# Mutating a minibinder against alkyl hydroperoxide reductase C

The starting design is a 67-residue minibinder whose three helices lie against the target, alkyl hydroperoxide reductase C.

Target sequence: MSVQIGRQAPHFEAPAYDRTKNGTDAQFTSVKLSDLQGKWVCLFFYPLDFTFVCPTEIVAFNKAIGDFTDRNCVVLTASTDSVYSHKGWCDSHAELKDLKYLMLSDLTRKLSAAYGVLDDDKGIAYRGIFLIDPQGTLRWLAIHDLGVGRNVTEVIRVLDALQTDKLCPCNWKPGDKTLN

Starting binder: HRHRFGLSDEEFDRNMAEGARAYGPETFPLYVEEAREQAESEEEFQRILAYLRAHYERFRAYARRNQ

Computed backbone of the complex, before any changes:
């Protein structure tokens, strides 16, 4: 099993919790990566529901959801928790009550293992984040240790850079010239 | 005040209390049934169940210490 920039991202079909739907039955669905062709996908893993660092990241991506939507990018998050745990967390945590993107359940740990972020001893995911292009090709990843949350602004910067399809020099930001 | 990854002590305790309720006797069987449905073998089911039980025990331990 390998996660490699420039190759097809590992395929998955995973149960998901969709807070945006009305009615409990509609909120539980599944996501298949192949159904997202034509869109960028930002998939990020977090260790566990009902913890401390995780809500700061999930909330930050939620506040930035419009920036991803504007760039034709679907945001997915994943942990090894049950979809019912995801619902309970969103019901109880004020800043998650209006969550606008899907939370995947990796109860079997197969998704986390395929993306190389599974801590096999603890059965939780490290803080990995992956940008997958509209053709399913993995274009960027970062993996953080459990104690360090990710920088949403940097993810958006990299997405912008990748979408230029040009050579972006060191410290490039949107609006800067490309090398080609 | 202790910093808990951007949470005050009160926010941290509330999150742990909500987790303890979410991993309680009324909800835990639902997680077990979900694991049974998704596992492809008894060995895989038992591995998932072990993770669920360990997480459940962590929240139960928190609940006992904060009575």
């Amino acid at each position: 099993m390998s996660v490699q920039i420039g190759r097809q991202a590992p395929h998955f079909e995973a149960p998901a919790y969709d807070r945006t739907k009305n009615g409990t039955d509609a909120q539980f669905t599944s996501v298949k990566l192949s159904d997202l062709q034509g869109k960028w996908v930002c998939l990020f893993f977090y260790p566990l529901d009902f913890t401390f660092v995780c809500p700061t990241e999930i909330v930050a991506f939620n506040k930035a959801i419009g920036d991803f939507t504007d760039r034709n990018c679907v945001v997915l998050t994943a942990s090894t928790d049950s979809v019912y745990s995801h619902k309970g967390w969103c019901d109880s945590h004020a800043e998650l009550k209006d969550l606008k993107y899907l939370m995947l359940s990796d109860l079997t740990r197969k998704l986390s293992a395929a993306y190389g972020v599974l801590d096999d001893d603890k059965g939780i995911a490290y803080r990995g984040i992956f940008l997958i292009d509209p053709q399913g090709t993995l274009r960027w990843l970062a993996i953080h240790d459990l104690g360090v949350g990710r920088n949403v602004t940097e993810v958006i910067r990299v997405l912008d850079a990748l979408q230029t399809d040009k050579l972006c020099p060191c410290n490039w930001k949107p609006g800067d010239k490309t090398l080609n | 005040h202790r910093h808990r990854f951007g949470l005050s002590d009160e926010e941290f305790d509330r999150n742990m209390a909500e987790g303890a309720r979410a991993y309680g006797p009324e909800t835990f069987p639902l997680y077990v049934e979900e694991a049974r449905e998704q596992a492809e073998s008894e060995e895989e089911f038992q591995r998932i169940l072990a993770y669920l039980r360990a997480h459940y025990e962590r929240f139960r331990a928190y609940a006992r210490r904060n009575q």

Helix 1 and its flanking loops cover target Phe50 and Phe52. Helix 2 crosses target Ser82, Tyr84 and Leu107, while helix 3 runs from target Lys110 toward target Leu48.

All structures and binding effects here are computed estimates, and none has been checked by experiment. Each trial mutates the parent, meaning the best design so far. Residues belong to the binder unless marked as the target's.

## Tyr31 to His

True or false: Tyr31 to His weakens binding. False; predicted binding barely shifts, and the parent stays.

Both rings rest against target Ser82, Tyr84 and Ser85, and histidine adds a hydrogen bond to that Ser82. Other contacts form too, but Tyr51 loses its bond to the backbone of target Asp120, so gains and losses may cancel.

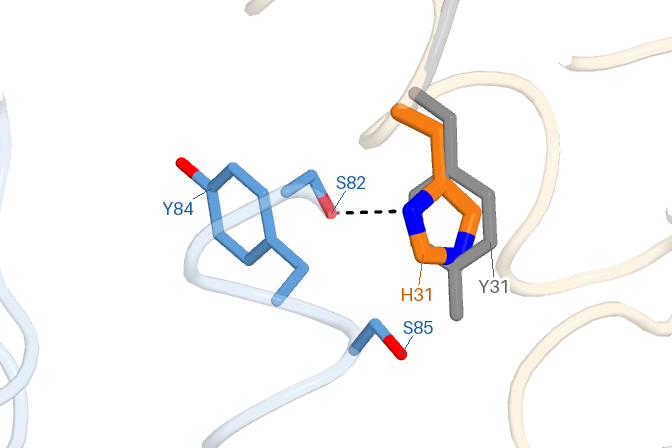
Tyr31 to His beside target Ser82, Tyr84 and Ser85, with the old side chain gray, the new one orange and target residues blue. The close-ups each come from a single predicted structure, whose polar contacts are dashed; the text follows the consensus of the predictions, so the two can differ.

## Asn15 to Tyr, Tyr31 to Ser, Glu40 to Trp

If you tried Asn15 to Tyr, Tyr31 to Ser and Glu40 to Trp, what would you anticipate? A steep decline in predicted binding, so the parent stays.

In the parent, Asn15 hydrogen-bonds to target His93, Tyr31 lies against target Tyr84, and Glu40 forms a salt bridge with target Lys110. The variant cannot be placed reliably, so its contacts are unknown and no single mutation can be blamed.

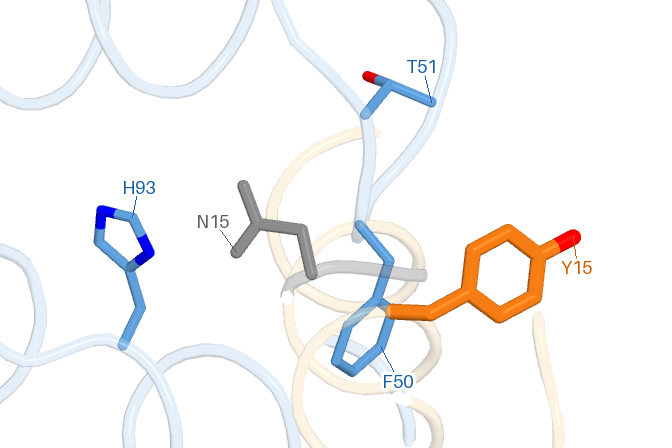
Asn15 to Tyr near target Phe50, Thr51 and His93, with the variant overlaid on the parent's pose.

## Phe5 to His, Tyr31 to Phe, Glu34 to Lys

With Phe5 to His, Tyr31 to Phe and Glu34 to Lys, is binding tightened or loosened? Greatly loosened, by the look of the prediction, and none is kept.

The parent's Phe5 touches target Phe52, while Tyr31 and Glu34 meet target Ser82 and Tyr84. Reversing the charge at position 34 may disturb that patch, but the variant has no dependable pose to show it.

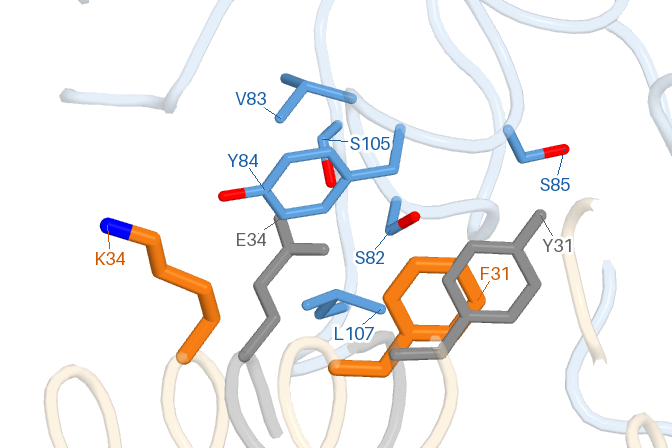
Glu34 to Lys and Tyr31 to Phe near target Ser82, Tyr84 and Leu107.

## Tyr31 to His, Gln38 to Arg, Tyr51 to Arg

Which bin fits Tyr31 to His, Gln38 to Arg and Tyr51 to Arg: stronger binder, weaker binder or no change? Stronger binder, as modelled, and this becomes the parent.

His31 again hydrogen-bonds to target Ser82. Position 38 leaves target Leu107 to touch target Pro15 and bond to the backbone of target Glu13. Position 51 trades aromatic packing and its bond to target Asp120 for bonds to target Thr80 and Gly123. Arginine suits backbone carbonyls, which may offset the like charge of nearby target Arg109.

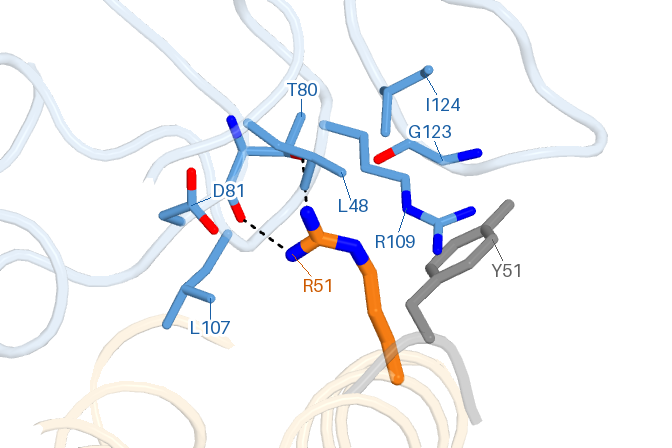
Tyr51 to Arg among target Thr80, Arg109 and Gly123.

## Leu30 to Gly

Is the effect of Leu30 to Gly on affinity enhancing, neutral or detrimental? Strongly detrimental in the prediction, so leucine stays.

Leu30 leans on target Tyr84 in the parent, whereas the variant finds no convincing placement. Glycine removes that side chain and tends to destabilize helices, and either effect could matter.

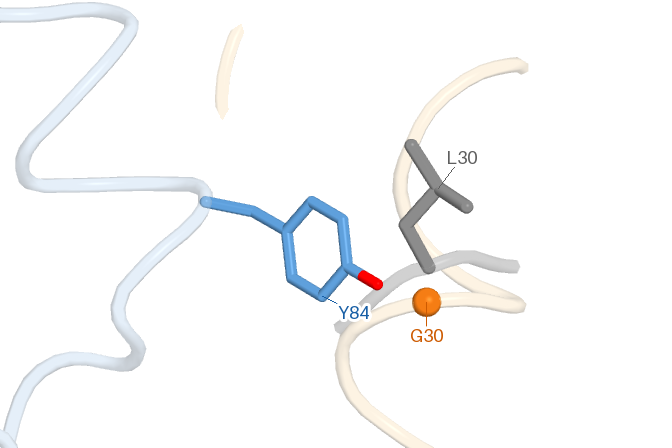
Leu30 to Gly beside target Tyr84.

## Tyr23 to Phe, Leu30 to Ala, Glu34 to Asp

Verdict on Tyr23 to Phe, Leu30 to Ala and Glu34 to Asp? Highly detrimental to computed binding, and the parent stands.

Each mutation trims something in use: the hydroxyl bonding to target Ser85, the leucine against target Tyr84, and the reach toward target Val83 and Ser105. With the new pose uncertain, their separate costs are unknown.

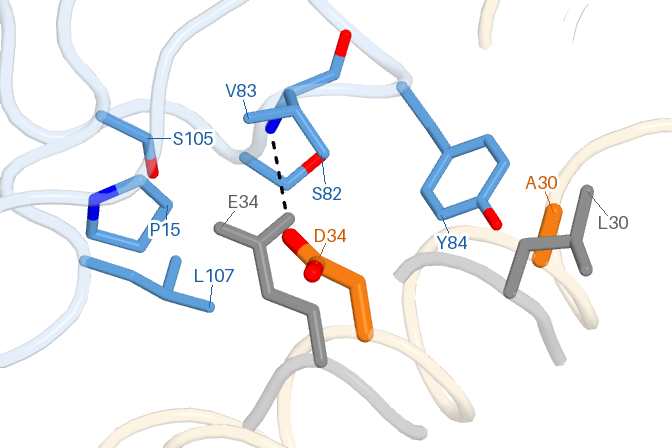
Glu34 to Asp and Leu30 to Ala near target Val83, Tyr84 and Ser105.

## His31 to Tyr

True or false: His31 to Tyr weakens binding. True, predicted binding becomes much weaker, so histidine stays.

Tyrosine keeps the same packing partners but loses the hydrogen bond to target Ser82. The two residues performed alike in the starting design, so histidine's advantage seems to depend on Arg38, Arg51 or both. The lost bond alone does not explain so large a drop.

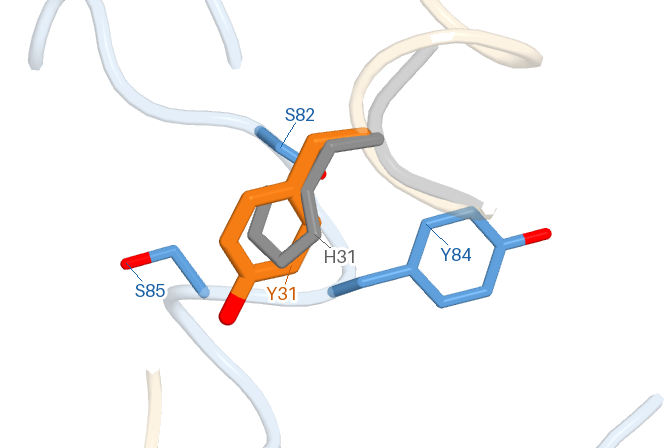
His31 to Tyr against target Ser82, Tyr84 and Ser85.

## Glu18 to Ala

What would you anticipate from Glu18 to Ala? An improvement in predicted binding, and the mutation is carried forward.

Glutamate touches target Phe50, Ser92 and His93, while alanine keeps only the phenylalanine contact. The gain may come from removing a charge beside a hydrophobic ring, or from alanine's preference for helices.

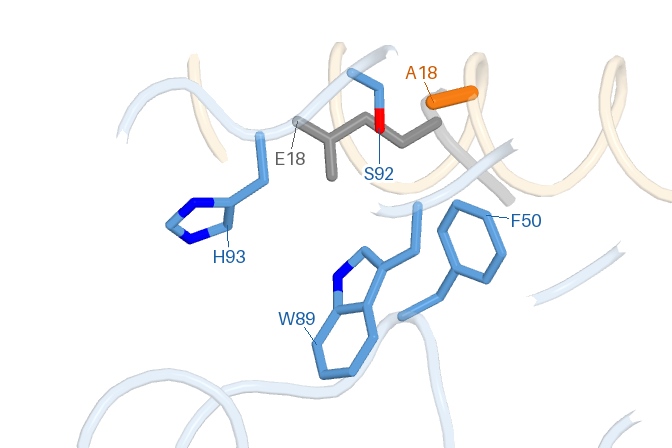
Glu18 to Ala near target Phe50, Ser92 and His93.

## Phe5 to Val, Ala39 to Arg, Arg51 to His

Do Phe5 to Val, Ala39 to Arg and Arg51 to His tighten or loosen binding? They loosen it sharply in the model, so the parent is unchanged.

Val5 still meets target Phe52, and Arg39 finds no lasting partner. His51 bonds to target Arg109 but gives up arginine's bonds to target Thr80 and Gly123, plausibly part of the cost.

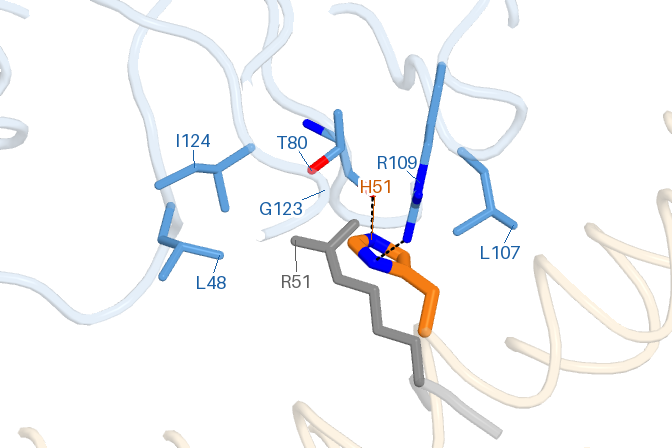
Arg51 to His among target Thr80, Arg109 and Gly123.

## Phe5 to Tyr, Leu7 to Glu, His55 to Lys

Where would you sort Phe5 to Tyr, Leu7 to Glu and His55 to Lys: stronger, weaker or unchanged? Stronger, by prediction, and all three enter the parent.

His55 only grazes target Asp81, whereas lysine forms a salt bridge with it, a likely contributor though not tested alone. Tyr5 and Phe12 come away from target Phe52, which Glu7 and Glu11 now contact.

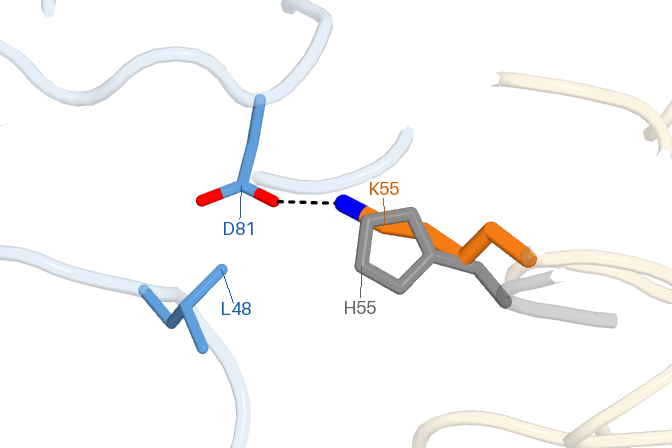
His55 to Lys beside target Leu48 and Asp81.

## Asn15 to Phe, His31 to Gln, Arg51 to Phe

Would you classify Asn15 to Phe, His31 to Gln and Arg51 to Phe as enhancing, neutral or detrimental? Severely detrimental to expected affinity, and none is kept.

Position 15 shifts from target Phe50 and Thr51 to target Phe52 and His93. Gln31 retains the bond to target Ser82 but loses touch with target Ser85, and Phe51 cannot bond to the backbone of target Leu107. Added aromatic packing apparently fails to compensate.

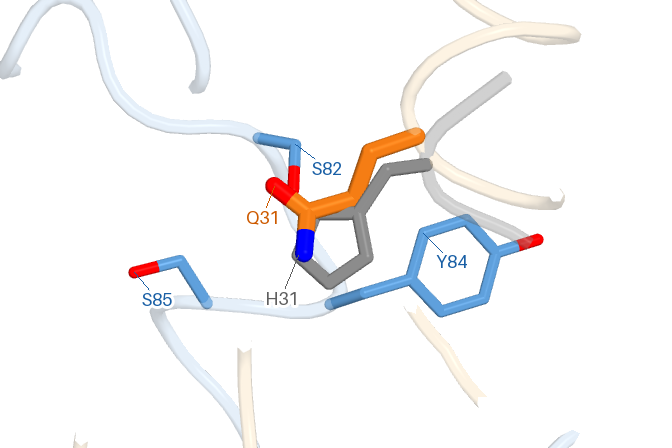
His31 to Gln beside target Ser82, Tyr84 and Ser85.

## Ile48 to Val

Verdict on Ile48 to Val? Neutral for predicted binding, so the parent keeps isoleucine.

Both branched side chains sit against target Leu107 and Thr108, suggesting that isoleucine's extra carbon adds little.

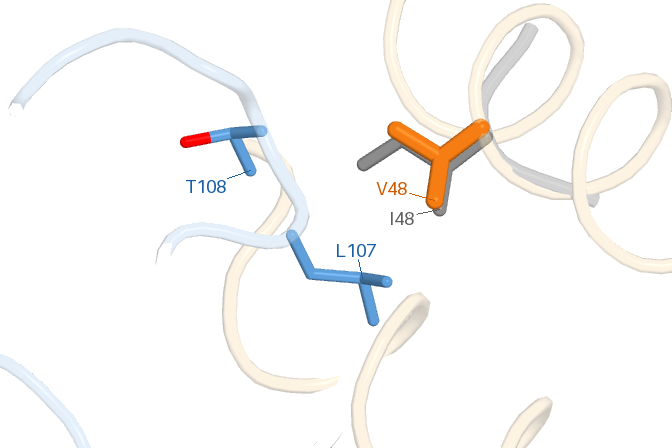
Ile48 to Val against target Leu107 and Thr108.

## Glu34 to Met, Glu44 to Asp, Arg51 to Leu

True or false: Glu34 to Met, Glu44 to Asp and Arg51 to Leu make a weaker binder. True, far weaker as computed, and the parent stays.

Met34 packs more widely but forfeits hydrogen bonds to target Val83 and Ser105. Asp44 moves its salt bridge from target Lys110 to target Arg109, and Leu51 merely brushes the surface. Losing polar anchors may outweigh the new packing.

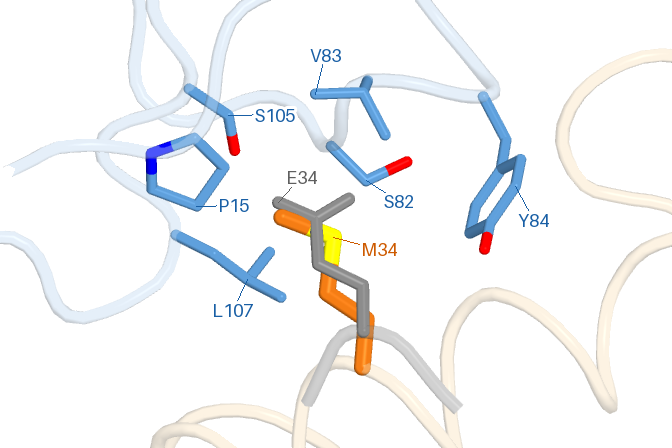
Glu34 to Met among target Val83, Ser105 and Leu107.

## Glu7 to Asn, Gly19 to Trp, Glu44 to Ile

If you tried Glu7 to Asn, Gly19 to Trp and Glu44 to Ile, what would you expect? A large decline in modelled binding, so none carries forward.

Asn7 keeps contact with target Phe52. Trp19 settles on target Phe50 while Asn15 leaves it, perhaps crowded out, and Ile44 loses the salt bridge to target Lys110.

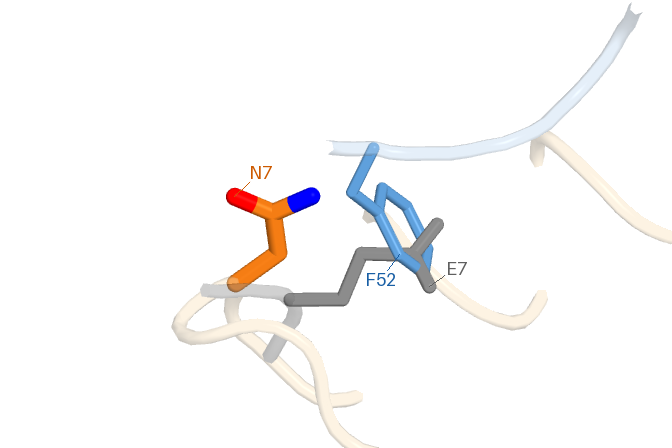
Glu7 to Asn beside target Phe52, with the parent overlaid on the variant's pose.

## Glu34 to Ile

With Glu34 to Ile, is binding tightened or loosened? Loosened, according to the prediction, and glutamate stays.

Glutamate hydrogen-bonds to target Ser105 and the backbone of target Val83, whereas isoleucine touches only target Tyr84. This site appears to prefer a long hydrogen-bond acceptor, consistent with the declines in variants carrying lysine, aspartate or methionine here.

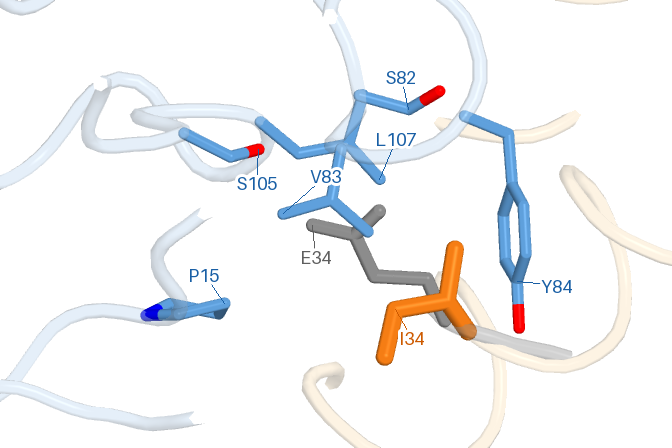
Glu34 to Ile among target Val83, Tyr84 and Ser105.

## Arg21 to Ile, Ala35 to Pro, Glu40 to Asn

Which bin takes Arg21 to Ile, Ala35 to Pro and Glu40 to Asn: stronger, weaker or unchanged? Weaker, as predicted, so the parent holds.

Ile21 loses a faint contact with target Ser92. Pro35 meets target Leu107 but may strain helix 2, and Asn40 reduces the salt bridge with target Lys110 to a hydrogen bond.

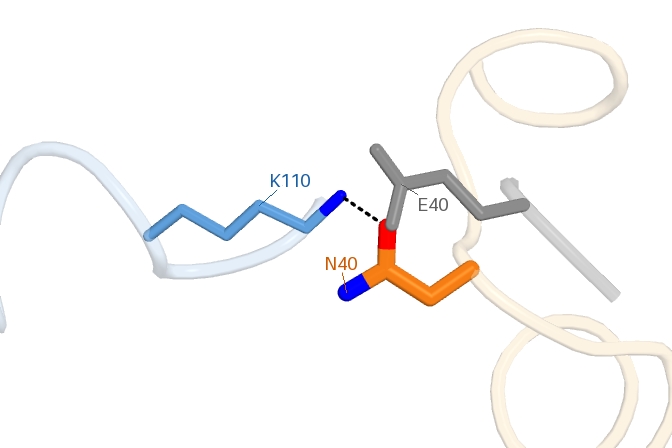
Glu40 to Asn beside target Lys110.

## What this target wants from a binder

The best design comes from the trial of Phe5 to Tyr, Leu7 to Glu and His55 to Lys, and also carries Ala18, His31, Arg38 and Arg51. It is predicted to bind far better than the start, with a confidently modelled interface.

Final binder: HRHRYGESDEEFDRNMAAGARAYGPETFPLHVEEARERAESEEEFQRILARLRAKYERFRAYARRNQ

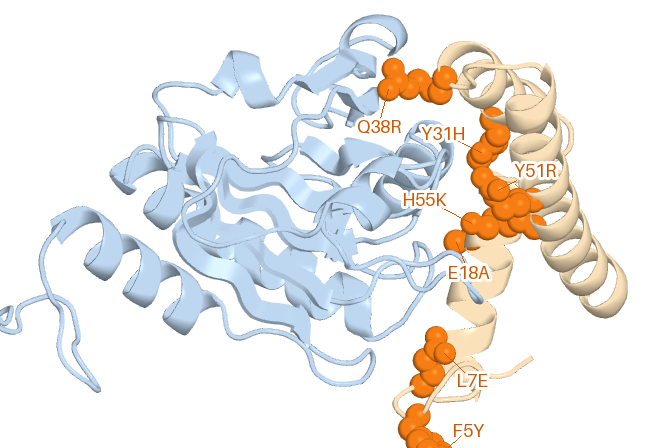
The final complex, with the target pale blue, the binder pale orange and side chains that differ from the start as orange spheres.

On helix 2, the predictions favor Leu30 against target Tyr84, Glu34 reaching target Val83 and Ser105, and His31 bonding to target Ser82 when accompanied by the backbone-binding Arg38 and Arg51. They favor small, uncharged Ala18 at target Phe50 and accept isoleucine or valine at position 48. Combined mutations also point to complementary charges: Glu40 and Glu44 for target Lys110, and Lys55 for target Asp81.

The predictions discourage trimming Leu30, replacing Glu34, or restoring Tyr31 once the arginines are present. With less certainty, since other mutations came along, they also argue against shorter side chains in place of Arg51, bulk at position 19 and proline within helix 2.